# Side-chain replacements in a minibinder against an archaeal OB domain protein

The starting design was a 94-residue helical minibinder that laid its first two helices against the N-terminal helix of its target, an OB domain-containing protein from a Candidatus Woesearchaeota archaeon.

Target: MIDTTLIDKLKALADKEKKIKEYKRRVRIKGIIITKGETQKGNITLIIQNDDGEYKITVLKTHKERFSLAQKFNIKQSVYVEGVAKLRVIICTKLKRLEKGLMQGKQEKLTRYETK

Starting design: SKEEKRVEKQVDDIIKIIKNSEMVEILTQGIVILLKASPKYANRAYKAFKKAWRNSDDDEAFIEVADKVAKISPEFKDFGKKLKSIVDNGDSSQ

Structure prediction before any mutation:
């Protein structure tokens, strides 16, 4: 038998965490770069397209390794991005170039905002 | 029985909470509630911890959870070490 008081306390904590996560939602995206740009502060912007839609990614200049990698990216390249979803943008936390073909026919199975 | 169905519903709720959390307090309490309820929930708690760890970028939090679980009771010591092994080794077969 499980103490319902302990479960209720646990659920209350989980509800608080969920609201925080909705504000700092983490996402994983695979797709093709359709636009590359730059912010006023020199951060790189990527628009990545897959079967689920278009996603705006910001790669912060202060994150030297992933910023340097993003500088080498070109339109039509396939990429994998992890990041934190803000209101209308995903702040990149991990970035990889994918080989061509890895995105063909498979990318529609990825959920960009899937949390368990 | 009605009581068994109620407990299993509660276990399912706790498992879901663990899988979706990266907070030390939630992970620790959720795992301990399951282990104290019955040792038969240990494997499900282990899998839930592993899933939560895979979805997080804060390995230090998960090490702290493993350490706290190991210290709750002597009977949980080996289970806590098993959790810590997931984080230390990065084993995807976890």
């Amino acid at each position: 038998m499980i103490d319902t008081t302990l479960i209720d306390k646990l659920k209350a904590l989980a509800d608080k965490e969920k609201k925080i996560k909705e504000y700092k939602r983490r996402v994983r995206i695979k797709g093709i770069i359709i636009t590359k740009g730059e912010t006023q502060k020199g951060n790189i912007t990527l628009i990545i397209q897959n079967d689920d839609g278009e996603y705006k990614i910001t790669v912060l200049k202060t994150h030297k390794e992933r910023f340097s990698l993003a500088q080498k990216f070109n339109i039509k390249q396939s990429v994998y991005v992890e990041g934190v979803a803000k209101l209308r943008v995903i702040i990149c936390t991990k970035l990889k170039r994918l080989e061509k073909g890895l995105m063909q026919g498979k990318q529609e199975k990825l959920t960009r905002y899937e949390t368990k | 029985s009605k009581e068994e169905k109620r407990v299993e519903k509660q276990v399912d709720d706790i498992i879901k909470i663990i899988k979706n959390s990266e907070m030390v307090e939630i992970l620790t309490q959720g795992i301990v509630i399951l282990l104290k309820a019955s040792p038969k929930y240990a494997n499900r708690a282990y899998k839930a911890f592993k899933k939560a760890w895979r979805n997080s970028d804060d390995d230090e939090a998960f090490i702290e959870v493993a350490d706290k679980v190991a210290k709750i009771s002597p009977e949980f010591k080996d289970f806590g070490k098993k959790l810590k092994s997931i984080v230390d080794n990065g084993d995807s077969s976890q």

The binder's Ile14, Ile17, Ile26 and Ile33 covered a hydrophobic stripe formed by target Leu6, Ile7, Leu10, Leu13 and Ala14, while the loop between the two helices hydrogen-bonded to target Glu17. All structures and binding changes here were computed, and none was measured experimentally. Each round modified the best design so far, called the baseline.

## Round 1: Asp13Arg, Ile14Ser and Glu25Met

Binder Asp13 had formed a salt bridge with target Lys11, Ile14 had rested on target Ile7 and Leu10, and Glu25 on target Leu13. The replacements were expected to reduce affinity and were dropped. No reliable pose emerged, though both a positive charge beside lysine and the loss of a hydrophobic side chain were plausible causes.

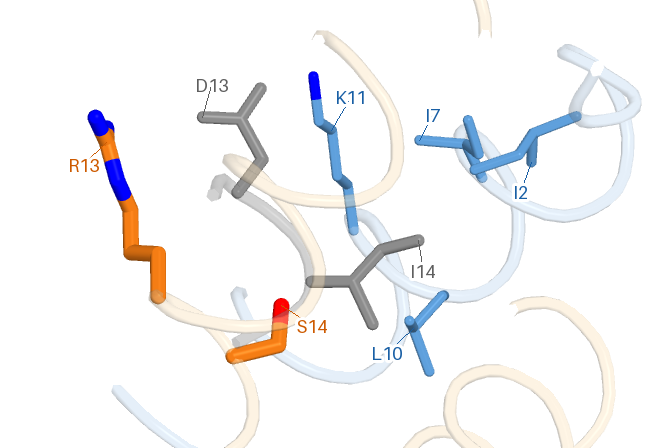
Ile14Ser and Asp13Arg overlaid on the earlier pose, with old side chains gray, new ones orange, and target Ile2, Ile7, Leu10 and Lys11 blue. The close-ups each come from a single predicted structure, whose polar contacts are dashed; only those that persist from model to model count as bonds in the text.

## Round 2: Trp53Tyr

Trp53, in the binder's third helix, had no consistent target contact. Tyrosine was expected to enhance affinity and entered the baseline. It lay against target Lys41, so the smaller ring may have fitted better along the lysine's aliphatic chain.

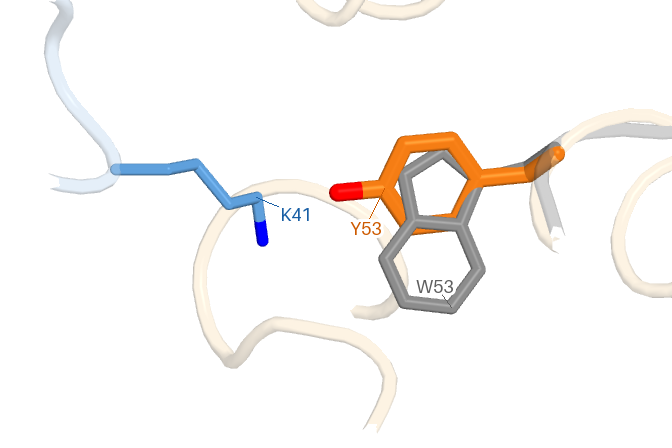
Trp53Tyr beside target Lys41, with the old binder overlaid on the new pose.

## Round 3: Val7Asn and Met23Gln

Binder Val7 had grazed target Met1, while Met23 had met target Glu17 through packing and a backbone hydrogen bond. This pair was expected to hurt badly and was discarded. The variant could not be placed reliably. Making both side chains polar may have cost hydrophobic contact, but their effects were not separated.

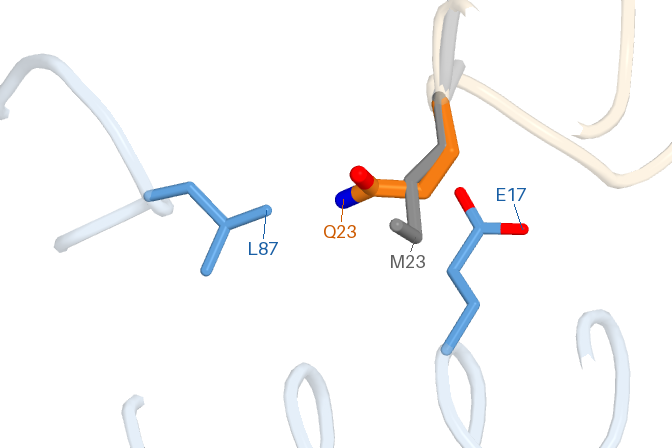
Met23Gln overlaid on the earlier pose, near target Glu17 and Leu87.

## Round 4: Tyr53Phe and Asp88Gly

Binder Tyr53 had leaned on target Lys41, and Asp88 had just reached target Gln40. Predicted affinity hardly moved, so the baseline stood. Phe53 contacted target Gln40 and made a backbone hydrogen bond with Lys41, and binder Asp58 met target Val89. The tyrosine hydroxyl seemed dispensable, at least alongside Gly88.

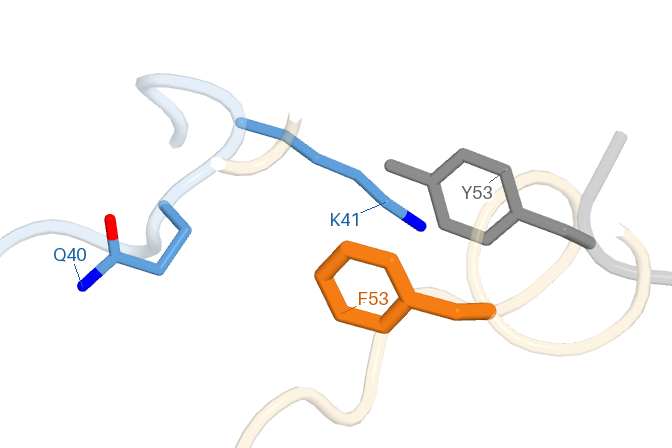
Tyr53Phe with target Gln40 and Lys41.

## Round 5: Asn20Lys and Ser93Thr

Asn20, ending the binder's first helix, had a backbone hydrogen bond to target Lys21, while Ser93 in the tail had no regular partner. The replacements were expected neither to help nor to hurt and were not kept. The bond survived, as backbone bonds often do, and new contacts from binder Asp57 to target Thr39 and Asn43 brought no evident benefit.

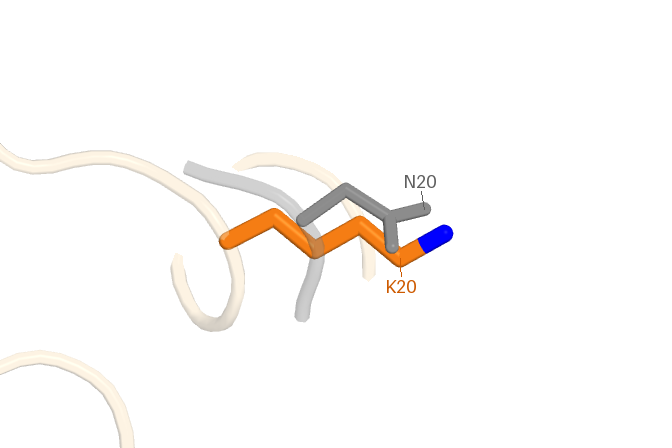
Asn20Lys, with no target residue close enough to be drawn.

## Round 6: Asp13Glu, Ile33Met and Asp57Glu

Binder Asp13 had paired with target Lys11, Ile33 had touched target Ile2 and Leu6, and loop residue Asp57 had skimmed target Leu60, Lys86 and Ile91. Together the replacements were expected to help, and all were carried forward.

Glu13 kept the salt bridge, and Met33 covered target Leu6 and Ile7. Glu57 settled against target Leu60 and Ile91 and paired with Lys86. Longer reach probably contributed, although this round could not apportion the credit.

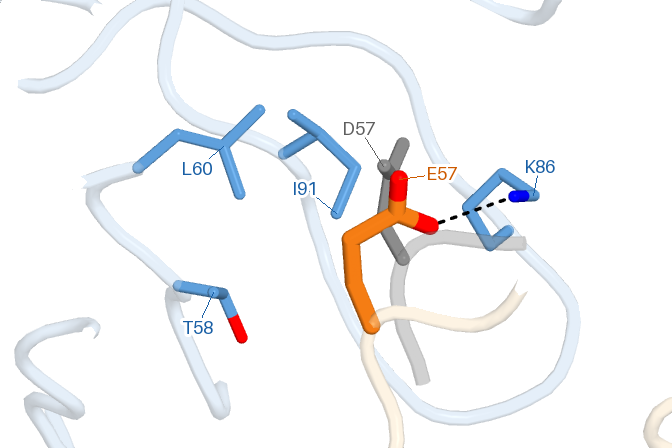
Asp57Glu among target Thr58, Leu60, Lys86 and Ile91.

## Round 7: Met33Ile and Asp88Glu

Binder Met33 had covered target Leu6 and Ile7, and Asp88 had brushed target Gln40. Lower affinity was predicted, leaving the baseline unchanged. Ile33 traded target Ile7 for Ile2, while Glu88 stayed peripheral. Contacts lost elsewhere, including a salt bridge from binder Asp59 to target Lys41, may have added to the cost.

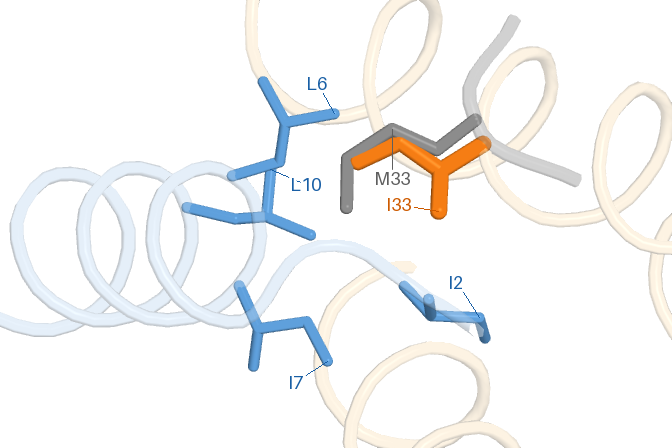
Met33Ile with target Ile2, Leu6, Ile7 and Leu10.

## Round 8: Gly90Phe

Gly90, in the binder's C-terminal loop, had only a glancing contact with target Gln40. Phenylalanine was expected to enhance affinity and was adopted. It rested against target Lys41, which gained a backbone hydrogen bond with binder Arg54 but lost its salt bridge to binder Asp59. Better enclosure of the lysine apparently outweighed that loss.

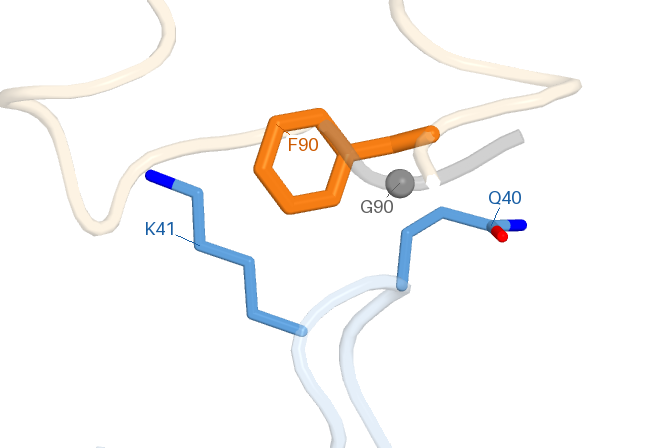
Gly90Phe beside target Gln40 and Lys41.

## Round 9: Met33Ile

Met33, in the binder's second helix, had still spanned target Leu6 and Ile7. On its own, isoleucine was expected to hurt, so methionine stayed. Ile33 reached only target Leu6, suggesting that a longer, unbranched side chain suited this spot.

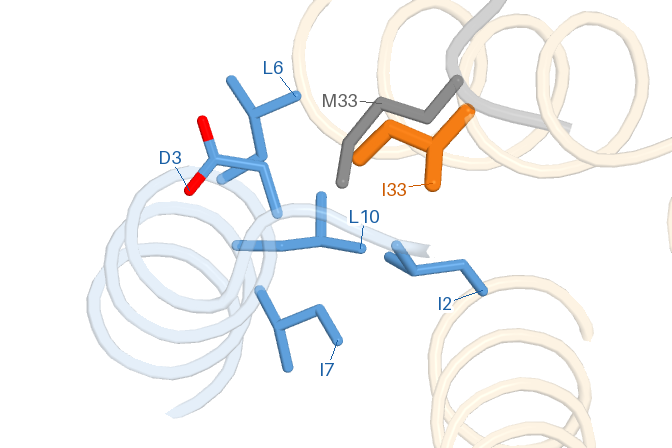
Met33Ile near target Ile2, Asp3, Leu6, Ile7 and Leu10.

## Round 10: Glu3Asp and Glu60Asp

Binder Glu3 had grazed target Met1, and Glu60 in the fourth helix had a salt bridge to target Lys56. Shortening both was expected to help, and this became the baseline. Asp60 kept the bridge, while Asp3 had no lasting contact. Binder Val7 now met target Met1, and binder Gln10 hydrogen-bonded to the backbone of target Ile2, so the first helix may have seated more closely.

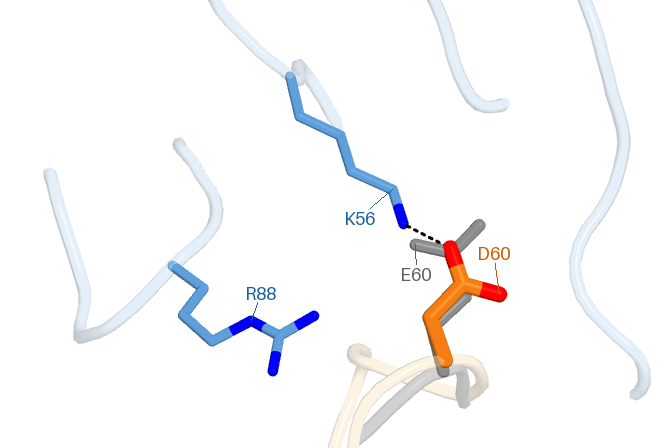
Glu60Asp with target Lys56 and Arg88.

## Round 11: Asp12Ser

Asp12, in the binder's first helix, had not engaged the target. Serine left expected affinity about the same and was not retained. It found no partner either, consistent with a position outside the interface.

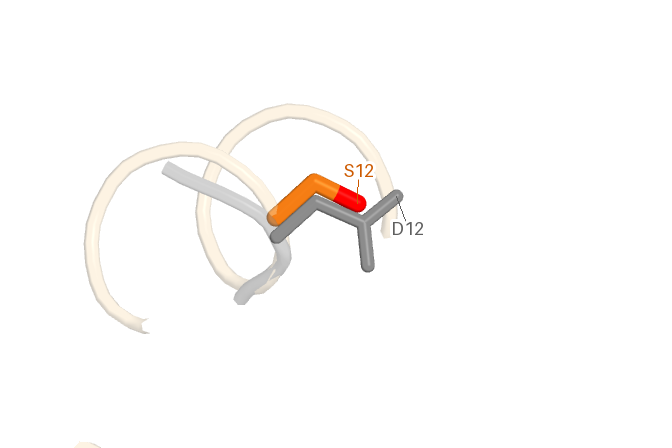
Asp12Ser, with no target residue near enough to be drawn.

## Round 12: Val7Leu

Binder Val7 had sat against target Met1. No real change in binding was predicted, and valine stayed. Leu7 touched target Ile2 instead, apparently exchanging one hydrophobic contact for a comparable one.

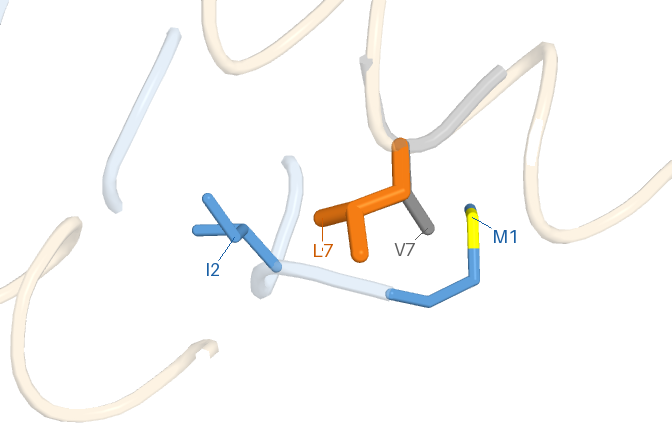
Val7Leu beside target Met1 and Ile2.

## Round 13: Ile26Val and Gln29Leu

Binder Ile26 had contacted target Leu10, Leu13, Ala14 and Glu17, while Gln29 had skimmed the two leucines. The pair was predicted to be roughly neutral and was set aside. Val26 kept only target Leu13, but Leu29 reached target Lys9 and Leu10, and binder Met33 also met that leucine, perhaps compensating.

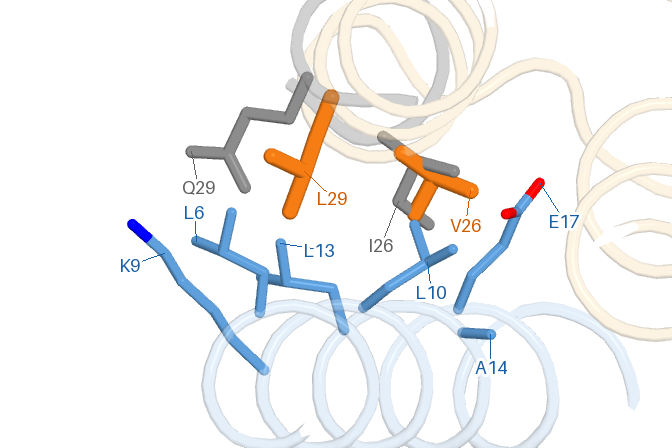
Ile26Val and Gln29Leu facing target Leu6, Lys9, Leu10, Leu13, Ala14 and Glu17.

## Round 14: Glu13Phe, Glu22Lys and Ile26Met

Binder Glu13 and Glu22 had formed salt bridges with target Lys11 and Lys86, respectively. Glu22 had also contacted target Glu17 and Leu87, and Ile26 had sat on the hydrophobic stripe. The set was expected to reduce affinity sharply and was dropped.

Both bridges vanished, and binder Ile17 lost target Lys11 and Ala14, whereas Met26 kept its predecessor's partners. Losing acids beside target lysines was the likeliest cause, though no replacement was isolated.

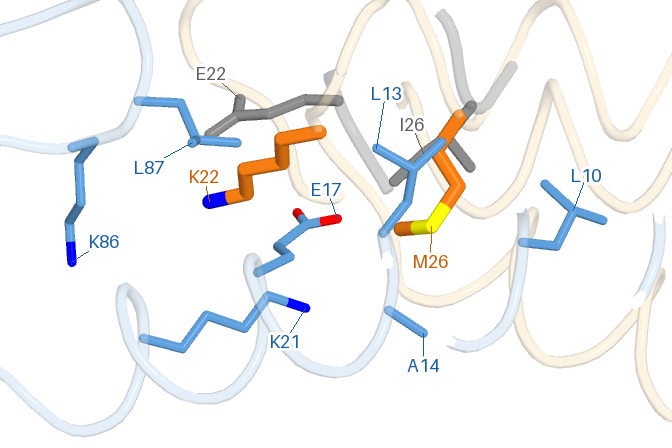
Ile26Met and Glu22Lys with target residues including Leu10, Leu13, Glu17, Lys86 and Leu87.

## Round 15: Ile26Val

Binder Ile26 had lain across target Leu10, Leu13, Ala14 and Glu17. Valine alone made little predicted difference, so isoleucine remained. Val26 held both leucines and binder Met33 gained target Leu10, suggesting that the smaller residue was tolerated even without Gln29Leu.

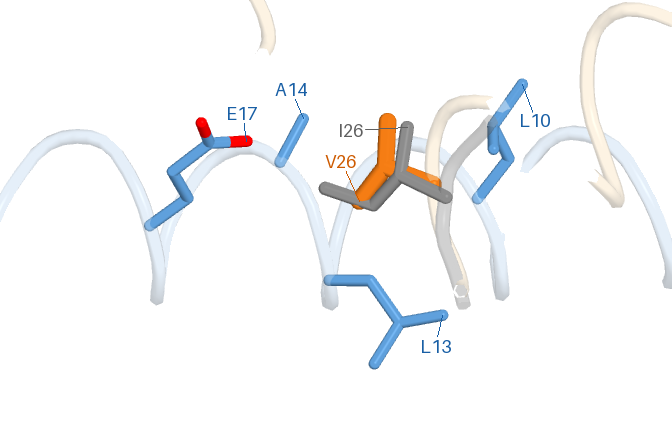
Ile26Val with target Leu10, Leu13, Ala14 and Glu17.

## Round 16: Lys84Arg and Asp88Glu

In the binder's fifth helix, Lys84 had no persistent contact and Asp88 had brushed target Gln40. These replacements were expected to hurt greatly and were rejected. Arg84 only just reached target Gln40, and Glu88 had no stable partner. Binder Tyr53, Arg54 and Ser56 lost their backbone hydrogen bonds with target Lys41, although Tyr53 gained a different hydrogen bond to it. That disruption probably mattered, but the contacts did not explain how such conservative replacements caused it.

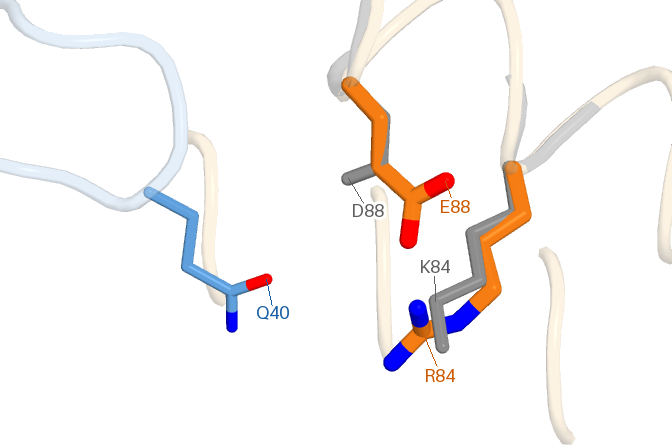
Asp88Glu and Lys84Arg near target Gln40, with the old binder overlaid on the new pose.

## The resulting design

The best design came from round 10 and carried Glu3Asp, Asp13Glu, Ile33Met, Trp53Tyr, Asp57Glu, Glu60Asp and Gly90Phe. Its interface was confidently modelled, and it was expected to bind far better than the start.

Final design: SKDEKRVEKQVDEIIKIIKNSEMVEILTQGIVMLLKASPKYANRAYKAFKKAYRNSEDDDAFIEVADKVAKISPEFKDFGKKLKSIVDNFDSSQ

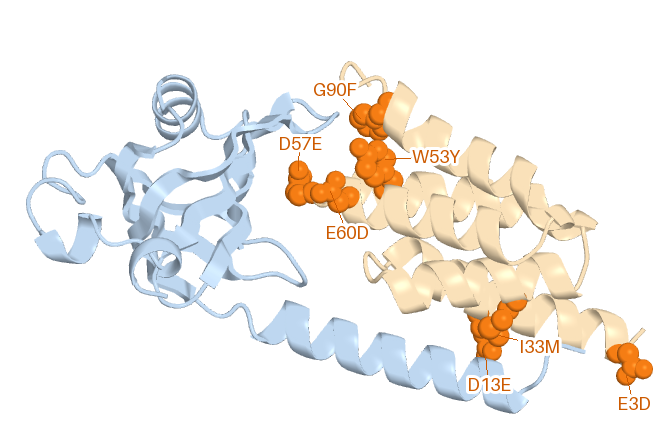
The final complex, with the target pale blue, the binder pale orange and side chains that differ from the start as orange spheres.

## What this target wants from a binder

The predictions favored hydrophobic cover for the target's N-terminal helix from binder positions 14, 17, 26 and 33. Methionine was preferred to isoleucine at 33, while isoleucine and valine both served at 26. At target Lys41, they favored tyrosine (or probably phenylalanine) at binder position 53 and phenylalanine at 90, supported by backbone hydrogen bonds. Acids at binder positions 13, 22, 58, 60 and 64 complemented target Lys11, Lys56, Lys86 and Arg88.

The predictions disfavored polar replacements at binder positions 7, 14 and 23, removal of the acids at 13 and 22, and Lys84Arg with Asp88Glu. Each of those warnings came from combined replacements, so they apply most firmly to the combinations tried.